Student: The target is glucose-1-phosphate adenylyltransferase from Pentapetalae: MMPKYMQDTMMLGADYYETDAEVASLLAEGRVPIGIGENTKIKDCIIDKNARIGKNVVIANSAGIQEADRSLEGFYIRSGVTIILKNSVIQDGFVI

The starting binder is a nanobody: EVQLVESGGGLVQPGGSLRLSCTASGMILRILIMGWYRQAPGNQRELAATIKRFGKLYYADSVKGRFTISRDKNTVYLQMNSLKPEDTAVYYCHLLHLDLGKDIAEYWGQGTQVTVSS

How does it sit, with each chain numbered sequentially?

Tutor: The structures and all changes in binding are computed, not measured. The binder's CDR1 rests on the target's Met10, Ile46, Arg78 and Val81. CDR2 reaches target Asp8, Asp44 and Ser79, while CDR3 spans target Leu12, Ile83 and several charged residues. The framework joins in at target Gln66 and Glu67. This design is our initial baseline.

Student: In CDR3, Leu98 leans on target Leu12. With phenylalanine in place of Leu98, can the design out-bind the baseline?

Tutor: No, it is predicted to fall short. The ring still meets Leu12, but binder Gly101 loses its backbone hydrogen bond to target Lys49, so the added bulk may shift the loop.

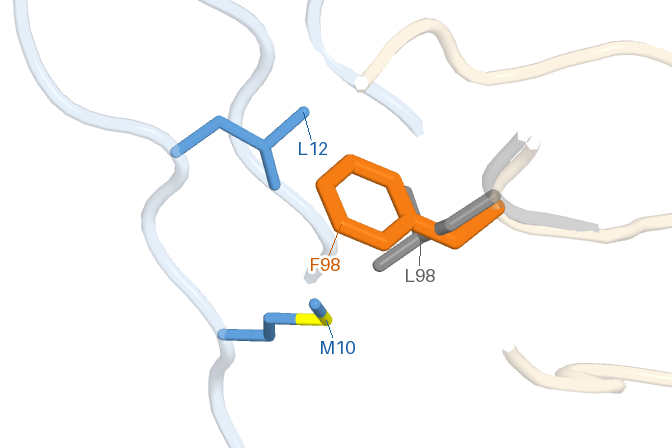
Phenylalanine (orange) in place of Leu98 (gray), near target Met10 and Leu12 (blue). Throughout, dashed lines are the polar contacts of just the one model drawn; only those that persist from model to model count as bonds in the text.

Student: CDR3's Asp103 forms salt bridges with target Lys49 and Lys86, close to target Asp48. True or false: glutamine in place of Asp103 would cost some binding.

Tutor: False; it gains predicted binding and becomes the baseline. Glutamine hydrogen-bonds to Lys86. Relief from Asp48's like charge may outweigh losing the bridges and some CDR2 hydrogen bonds.

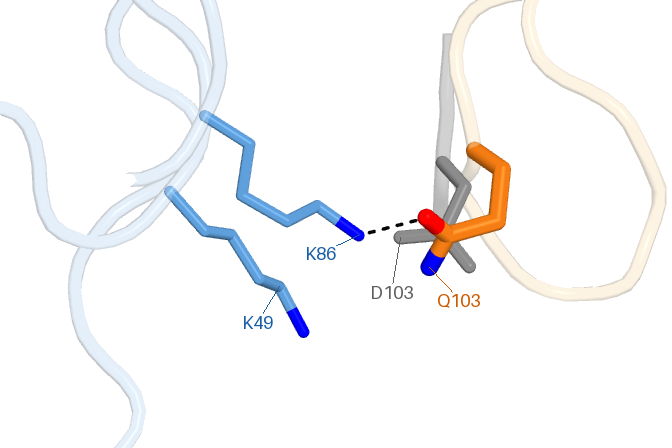
Glutamine in place of Asp103, with target Lys49 and Lys86.

Student: Its neighbor Lys102 only grazes target Leu12. Does glycine in place of Lys102 improve complementarity?

Tutor: No, modelled binding worsens. Glycine also grazes Leu12, but binder Ile33 and Phe54 lose contact with target Arg78 and Asp8, respectively. Perhaps the loop becomes too flexible.

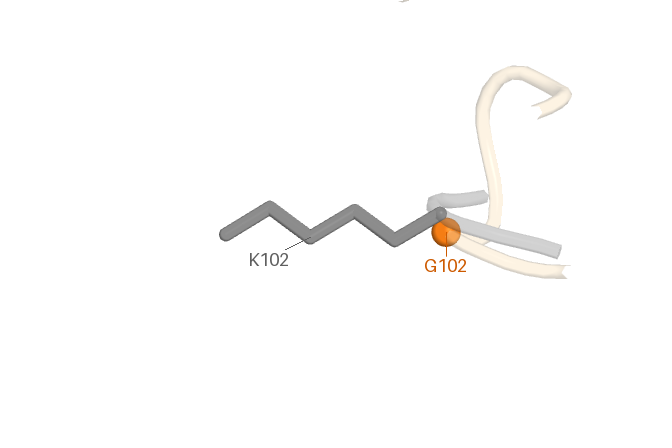
Glycine in place of Lys102, with no target residue near enough to show.

Student: CDR2's Arg53 lies against target Met10, while CDR3's Asp99 has no lasting target contact. With proline in place of Arg53 and threonine in place of Asp99, does the design retain less affinity?

Tutor: No, it is predicted to hold more, and both substitutions enter the baseline. Proline meets target Ile46, while threonine finds no partner. Binder Phe54 gains target Thr9 and Met10, and binder Lys56 replaces Lys52 in bridging to target Asp44. CDR2 may be better seated, but neither substitution can be credited alone.

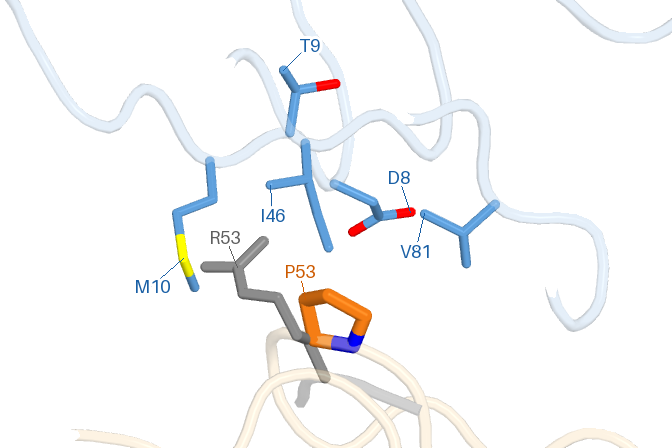
Proline in place of Arg53, near target Met10, Ile46 and Val81.

Student: CDR3's Glu106 lies along target Arg78 in a salt bridge. Gain, loss or no change from valine in place of Glu106?

Tutor: A predicted loss. Short, uncharged valine hardly reaches Arg78, which suggests that the charge pair matters.

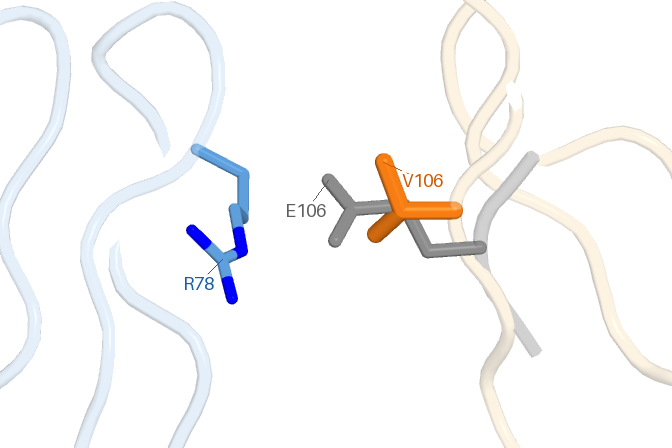
Valine in place of Glu106, with target Arg78.

Student: CDR2's Phe54 covers target Asp8, Thr9 and Met10. Can a design with glutamate in place of Phe54 out-bind the baseline?

Tutor: No, its computed binding falls short. Glutamate merely brushes Met10. It probably misses the ring's broad packing, and its charge is a poor match for Asp8.

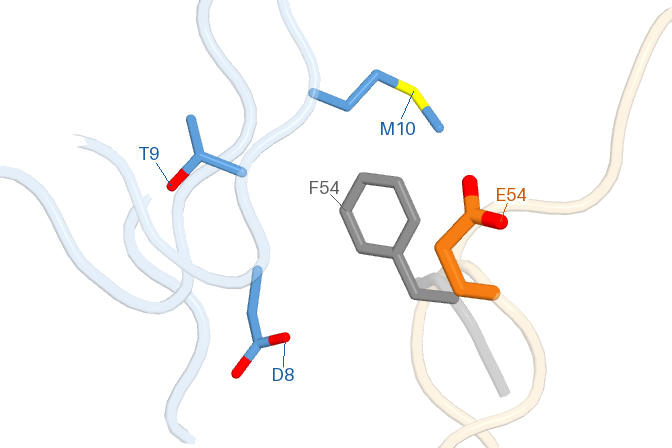
Glutamate in place of Phe54, with target Asp8, Thr9 and Met10.

Student: Lys52, also in CDR2, touches target Val81. True or false: arginine in place of Lys52 would cost some binding.

Tutor: False; predicted binding rises, making this the baseline. Arginine keeps Val81, adds target Gly80 and hydrogen-bonds to the backbone of target Ser79. Its longer reach and flat guanidinium group probably suit that loop.

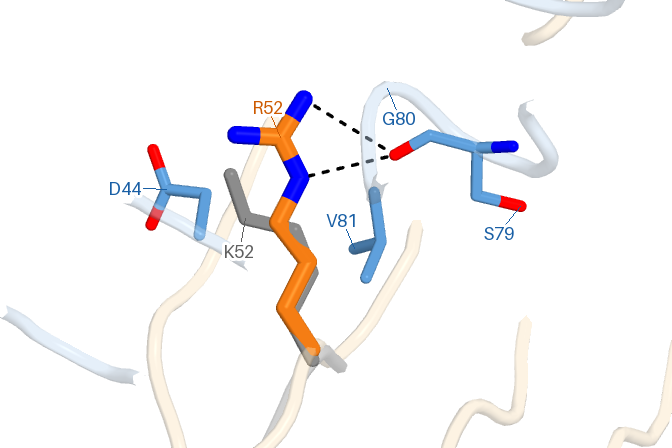
Arginine in place of Lys52, with target Asp44, Ser79, Gly80 and Val81.

Student: CDR2's Tyr58 just skims target Gln66. Does serine in place of Tyr58 improve the fit?

Tutor: No, modelled binding is about unchanged, so tyrosine stays. Serine hydrogen-bonds to the backbone of target Ser79, but gains and losses elsewhere may leave things even.

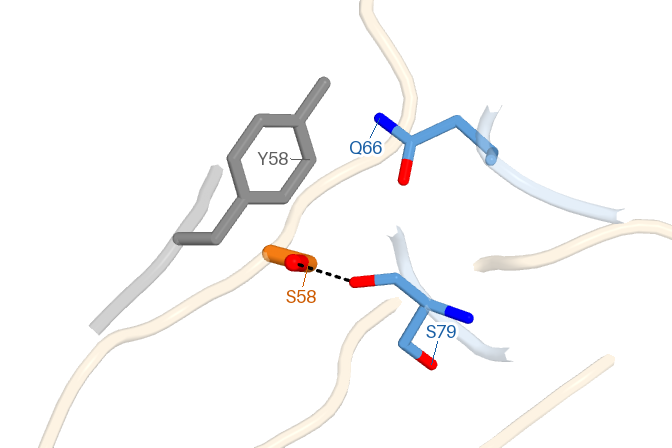
Serine in place of Tyr58, with target Gln66 and Ser79.

Student: CDR2's Thr50 touches target Ser79, and CDR3's Ile104 touches target Leu12 and Asp48. With aspartate in place of Thr50 and leucine in place of Ile104, is less affinity retained?

Tutor: Yes, far less is predicted, although aspartate hydrogen-bonds to Ser79 and leucine adds target Ile46. Burying a charge could be costly, but this pair alone cannot assign the blame.

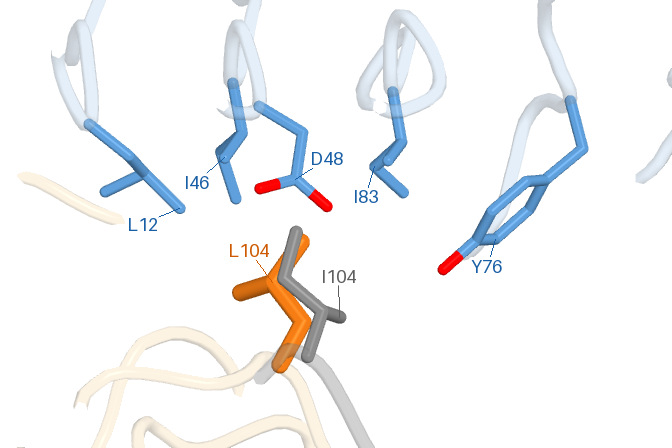
Leucine in place of Ile104, near target Leu12, Ile46 and Asp48.

Student: CDR1's Leu32 nestles against target Met10 and Ile46. Gain, loss or no change from valine in place of Leu32?

Tutor: A large predicted loss. Valine keeps both contacts, but binder Gln103 and Ile104 let go of target Lys86 and Asp48, respectively. Reaching these hydrophobic strand residues with a shorter side chain may shift the binder.

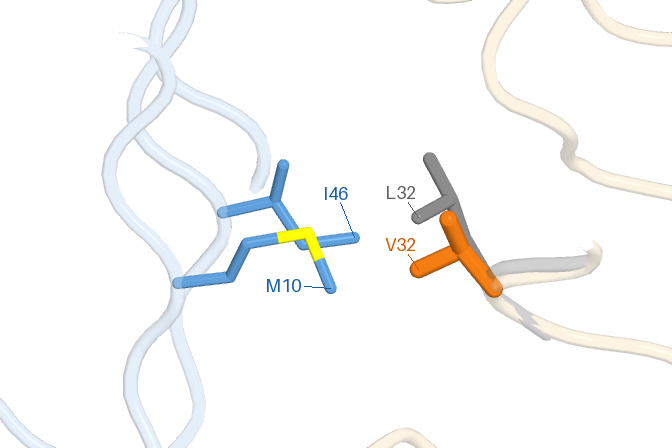
Valine in place of Leu32, with target Met10 and Ile46.

Student: Suppose valine in place of Leu32 comes with valine in place of Thr50, which rests on target Ser79. Can that out-bind the baseline?

Tutor: No, it is predicted to fall far short. Val50 still meets Ser79, but Val32 loses its hold on target Met10 and Ile46. Since Val32 alone fares badly, the effect of Val50 is unclear.

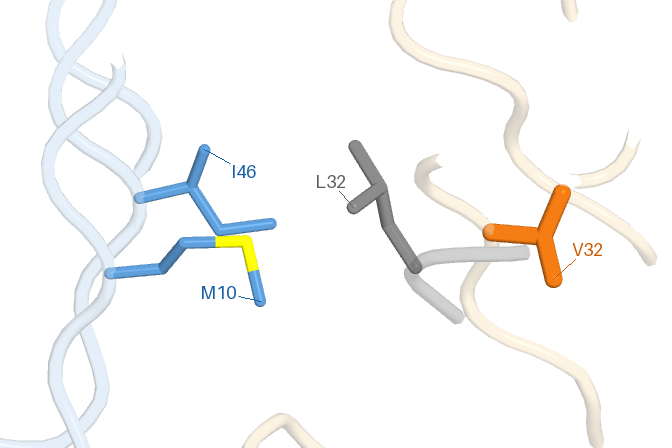
Valine in place of Leu32 in the paired design, with target Met10 and Ile46.

Student: Back to Tyr58 and its glancing contact with target Gln66. True or false: aspartate in place of Tyr58 would cost some binding.

Tutor: True, much predicted binding is lost. Aspartate scarcely reaches target Gln66 and Ser79, while binder Arg45 and Gln103 lose their bonds to target Glu67 and Lys86. Since serine is tolerated, charge is a likelier cause than the missing ring.

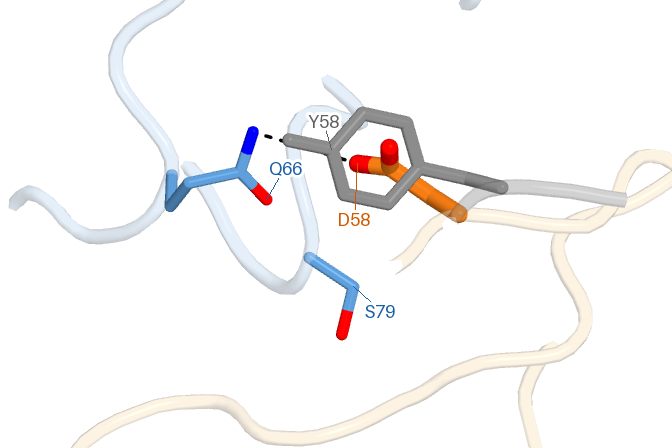
Aspartate in place of Tyr58, with target Gln66 and Ser79.

Student: Binder Gln103 hydrogen-bonds to target Lys86. Does restoring aspartate in place of Gln103 improve complementarity?

Tutor: No, computed binding is about the same, and glutamine stays. Aspartate forms a salt bridge with Lys86, this time without crowding target Asp48. Glutamine's earlier advantage may therefore depend on its surroundings.

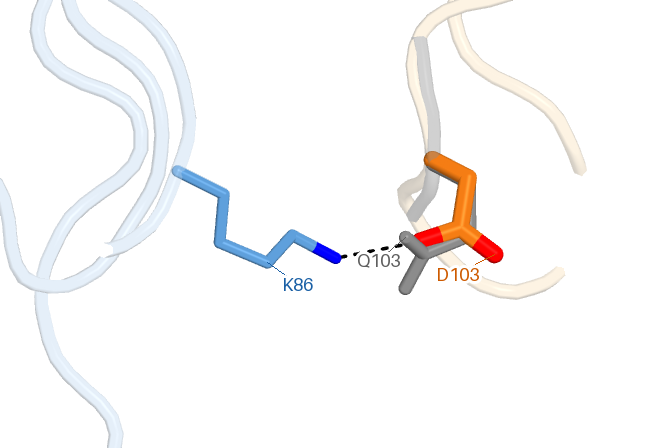
Aspartate in place of Gln103, with target Lys86.

Student: Binder Ile104 sits against target Leu12 and Asp48. Does phenylalanine in place of Ile104 leave less affinity?

Tutor: Yes, less is predicted. The ring adds target Ile46, Ile47 and Ile83, yet binder Gln103 loses its bond to target Lys86. Making room for the ring may cost more than the new contacts repay.

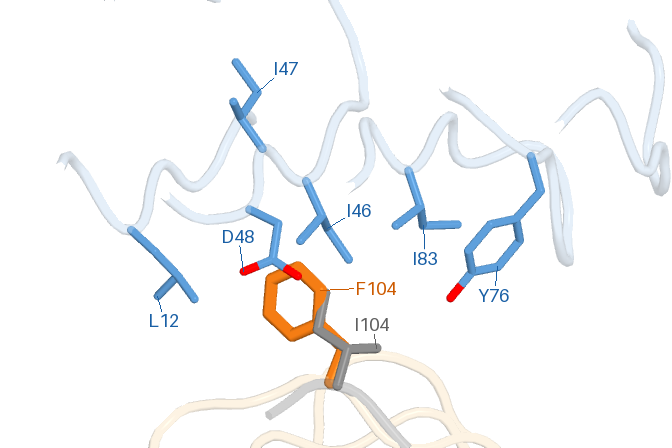
Phenylalanine in place of Ile104, near target Leu12, Ile46, Ile47, Asp48 and Ile83.

Student: In CDR3, His94 hydrogen-bonds to target Ser79 and Leu96 rests on target Ile83. Gain, loss or no change from tyrosine in place of His94 with lysine in place of Leu96?

Tutor: A large predicted loss, and the binder docks differently. Tyrosine has no stable target contact, while lysine bonds to target Glu67 and Ser79. Either the extra bulk or a charge at a hydrophobic site could upset the original fit.

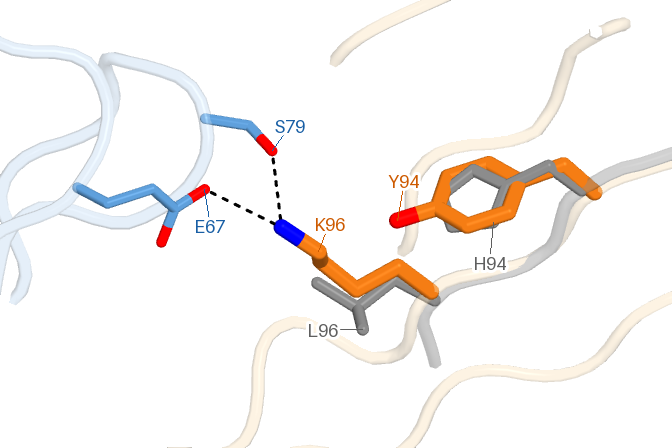
Tyrosine in place of His94 and lysine in place of Leu96, with target Glu67 and Ser79 and the old binder overlaid on the new pose.

Student: Now take leucine in place of Ile104 by itself, again at target Leu12 and Asp48. Can it out-bind the baseline?

Tutor: No, the prediction is a tie, so isoleucine stays. Leucine keeps those contacts and adds target Ile46, apparently an even trade at similar size. That points to Asp50, alone or in combination, as the trouble in their paired design.

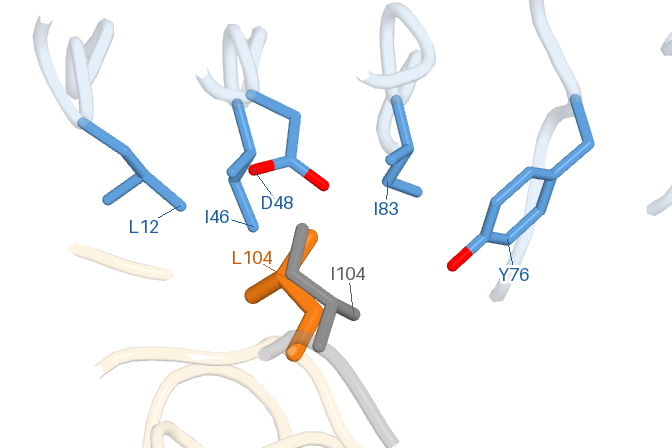
Leucine alone in place of Ile104, near target Leu12, Ile46 and Asp48.

Student: Binder Phe54 covers target Asp8 through Met10, and Tyr58 skims target Gln66. True or false: asparagine in place of both Phe54 and Tyr58 would cost some binding.

Tutor: True, modelled binding drops. Asn54 hydrogen-bonds to Asp8, and Asn58 to target Gln66 and Ser79. These bonds probably cannot replace Phe54's packing, though the two effects are not separated.

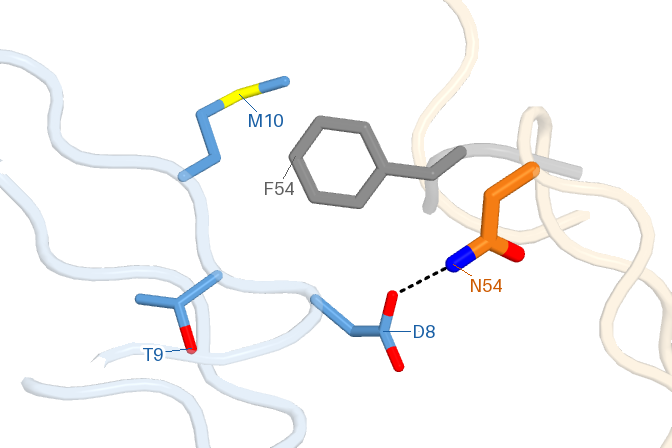
Asparagine in place of Phe54, with target Asp8, Thr9 and Met10.

Student: On that same stretch, target Asp8 through Met10, does proline in place of Phe54 improve complementarity?

Tutor: No, predicted binding worsens greatly. Proline makes no lasting contact, and binder Arg52 trades target Ser79 and Gly80 for Asp8 and Asp44. Besides removing the aromatic ring, proline may distort CDR2.

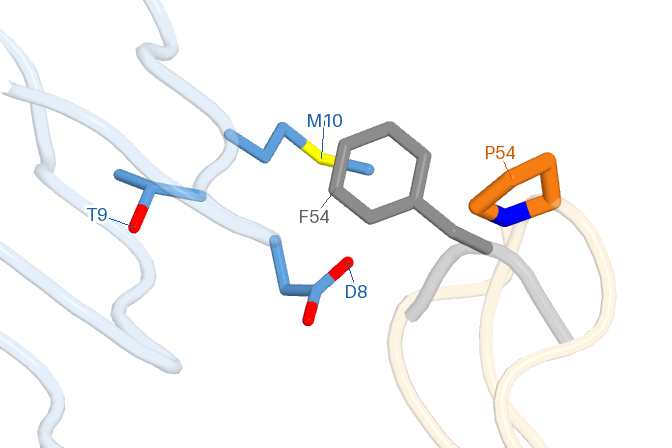
Proline in place of Phe54, with target Asp8, Thr9 and Met10.

Student: Which design comes out best overall?

Tutor: The one with arginine in place of Lys52, proline in place of Arg53, threonine in place of Asp99 and glutamine in place of Asp103. Its interface is modelled with confidence, and it is predicted to bind far better than the start: EVQLVESGGGLVQPGGSLRLSCTASGMILRILIMGWYRQAPGNQRELAATIRPFGKLYYADSVKGRFTISRDKNTVYLQMNSLKPEDTAVYYCHLLHLTLGKQIAEYWGQGTQVTVSS

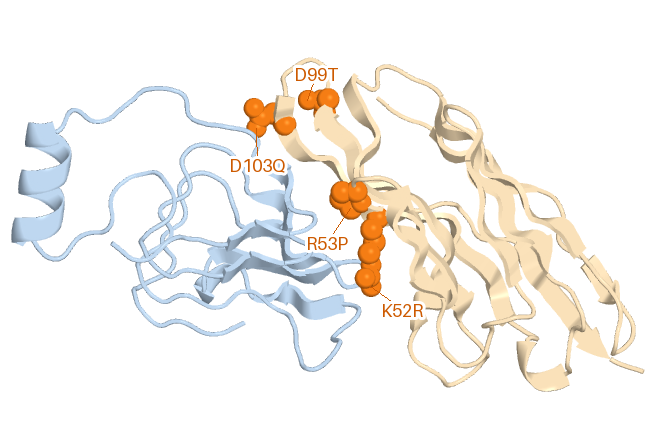
The final complex, with the target pale blue, the binder pale orange and the substituted side chains as orange spheres.

Student: So what does this target want from a binder?

Tutor: The predictions favor well-sized hydrophobic side chains over the target's Met10, Leu12 and Ile46: on the binder, leucine at 32 and 98, phenylalanine at 54, and isoleucine or leucine at 104. Around them, they favor Arg52 against the target's Ser79 loop, Glu106 paired with target Arg78, and a polar partner at 103 for target Lys86. Binder Pro53 and Thr99 are supported only as a pair, as is keeping His94 and Leu96.

They disfavor acids at binder positions 54, 58 and probably 50, valine at 32, phenylalanine at 98 or 104, glycine at 102 and proline at 54. Added contacts alone do not ensure better predicted binding, so preserve the existing packing first.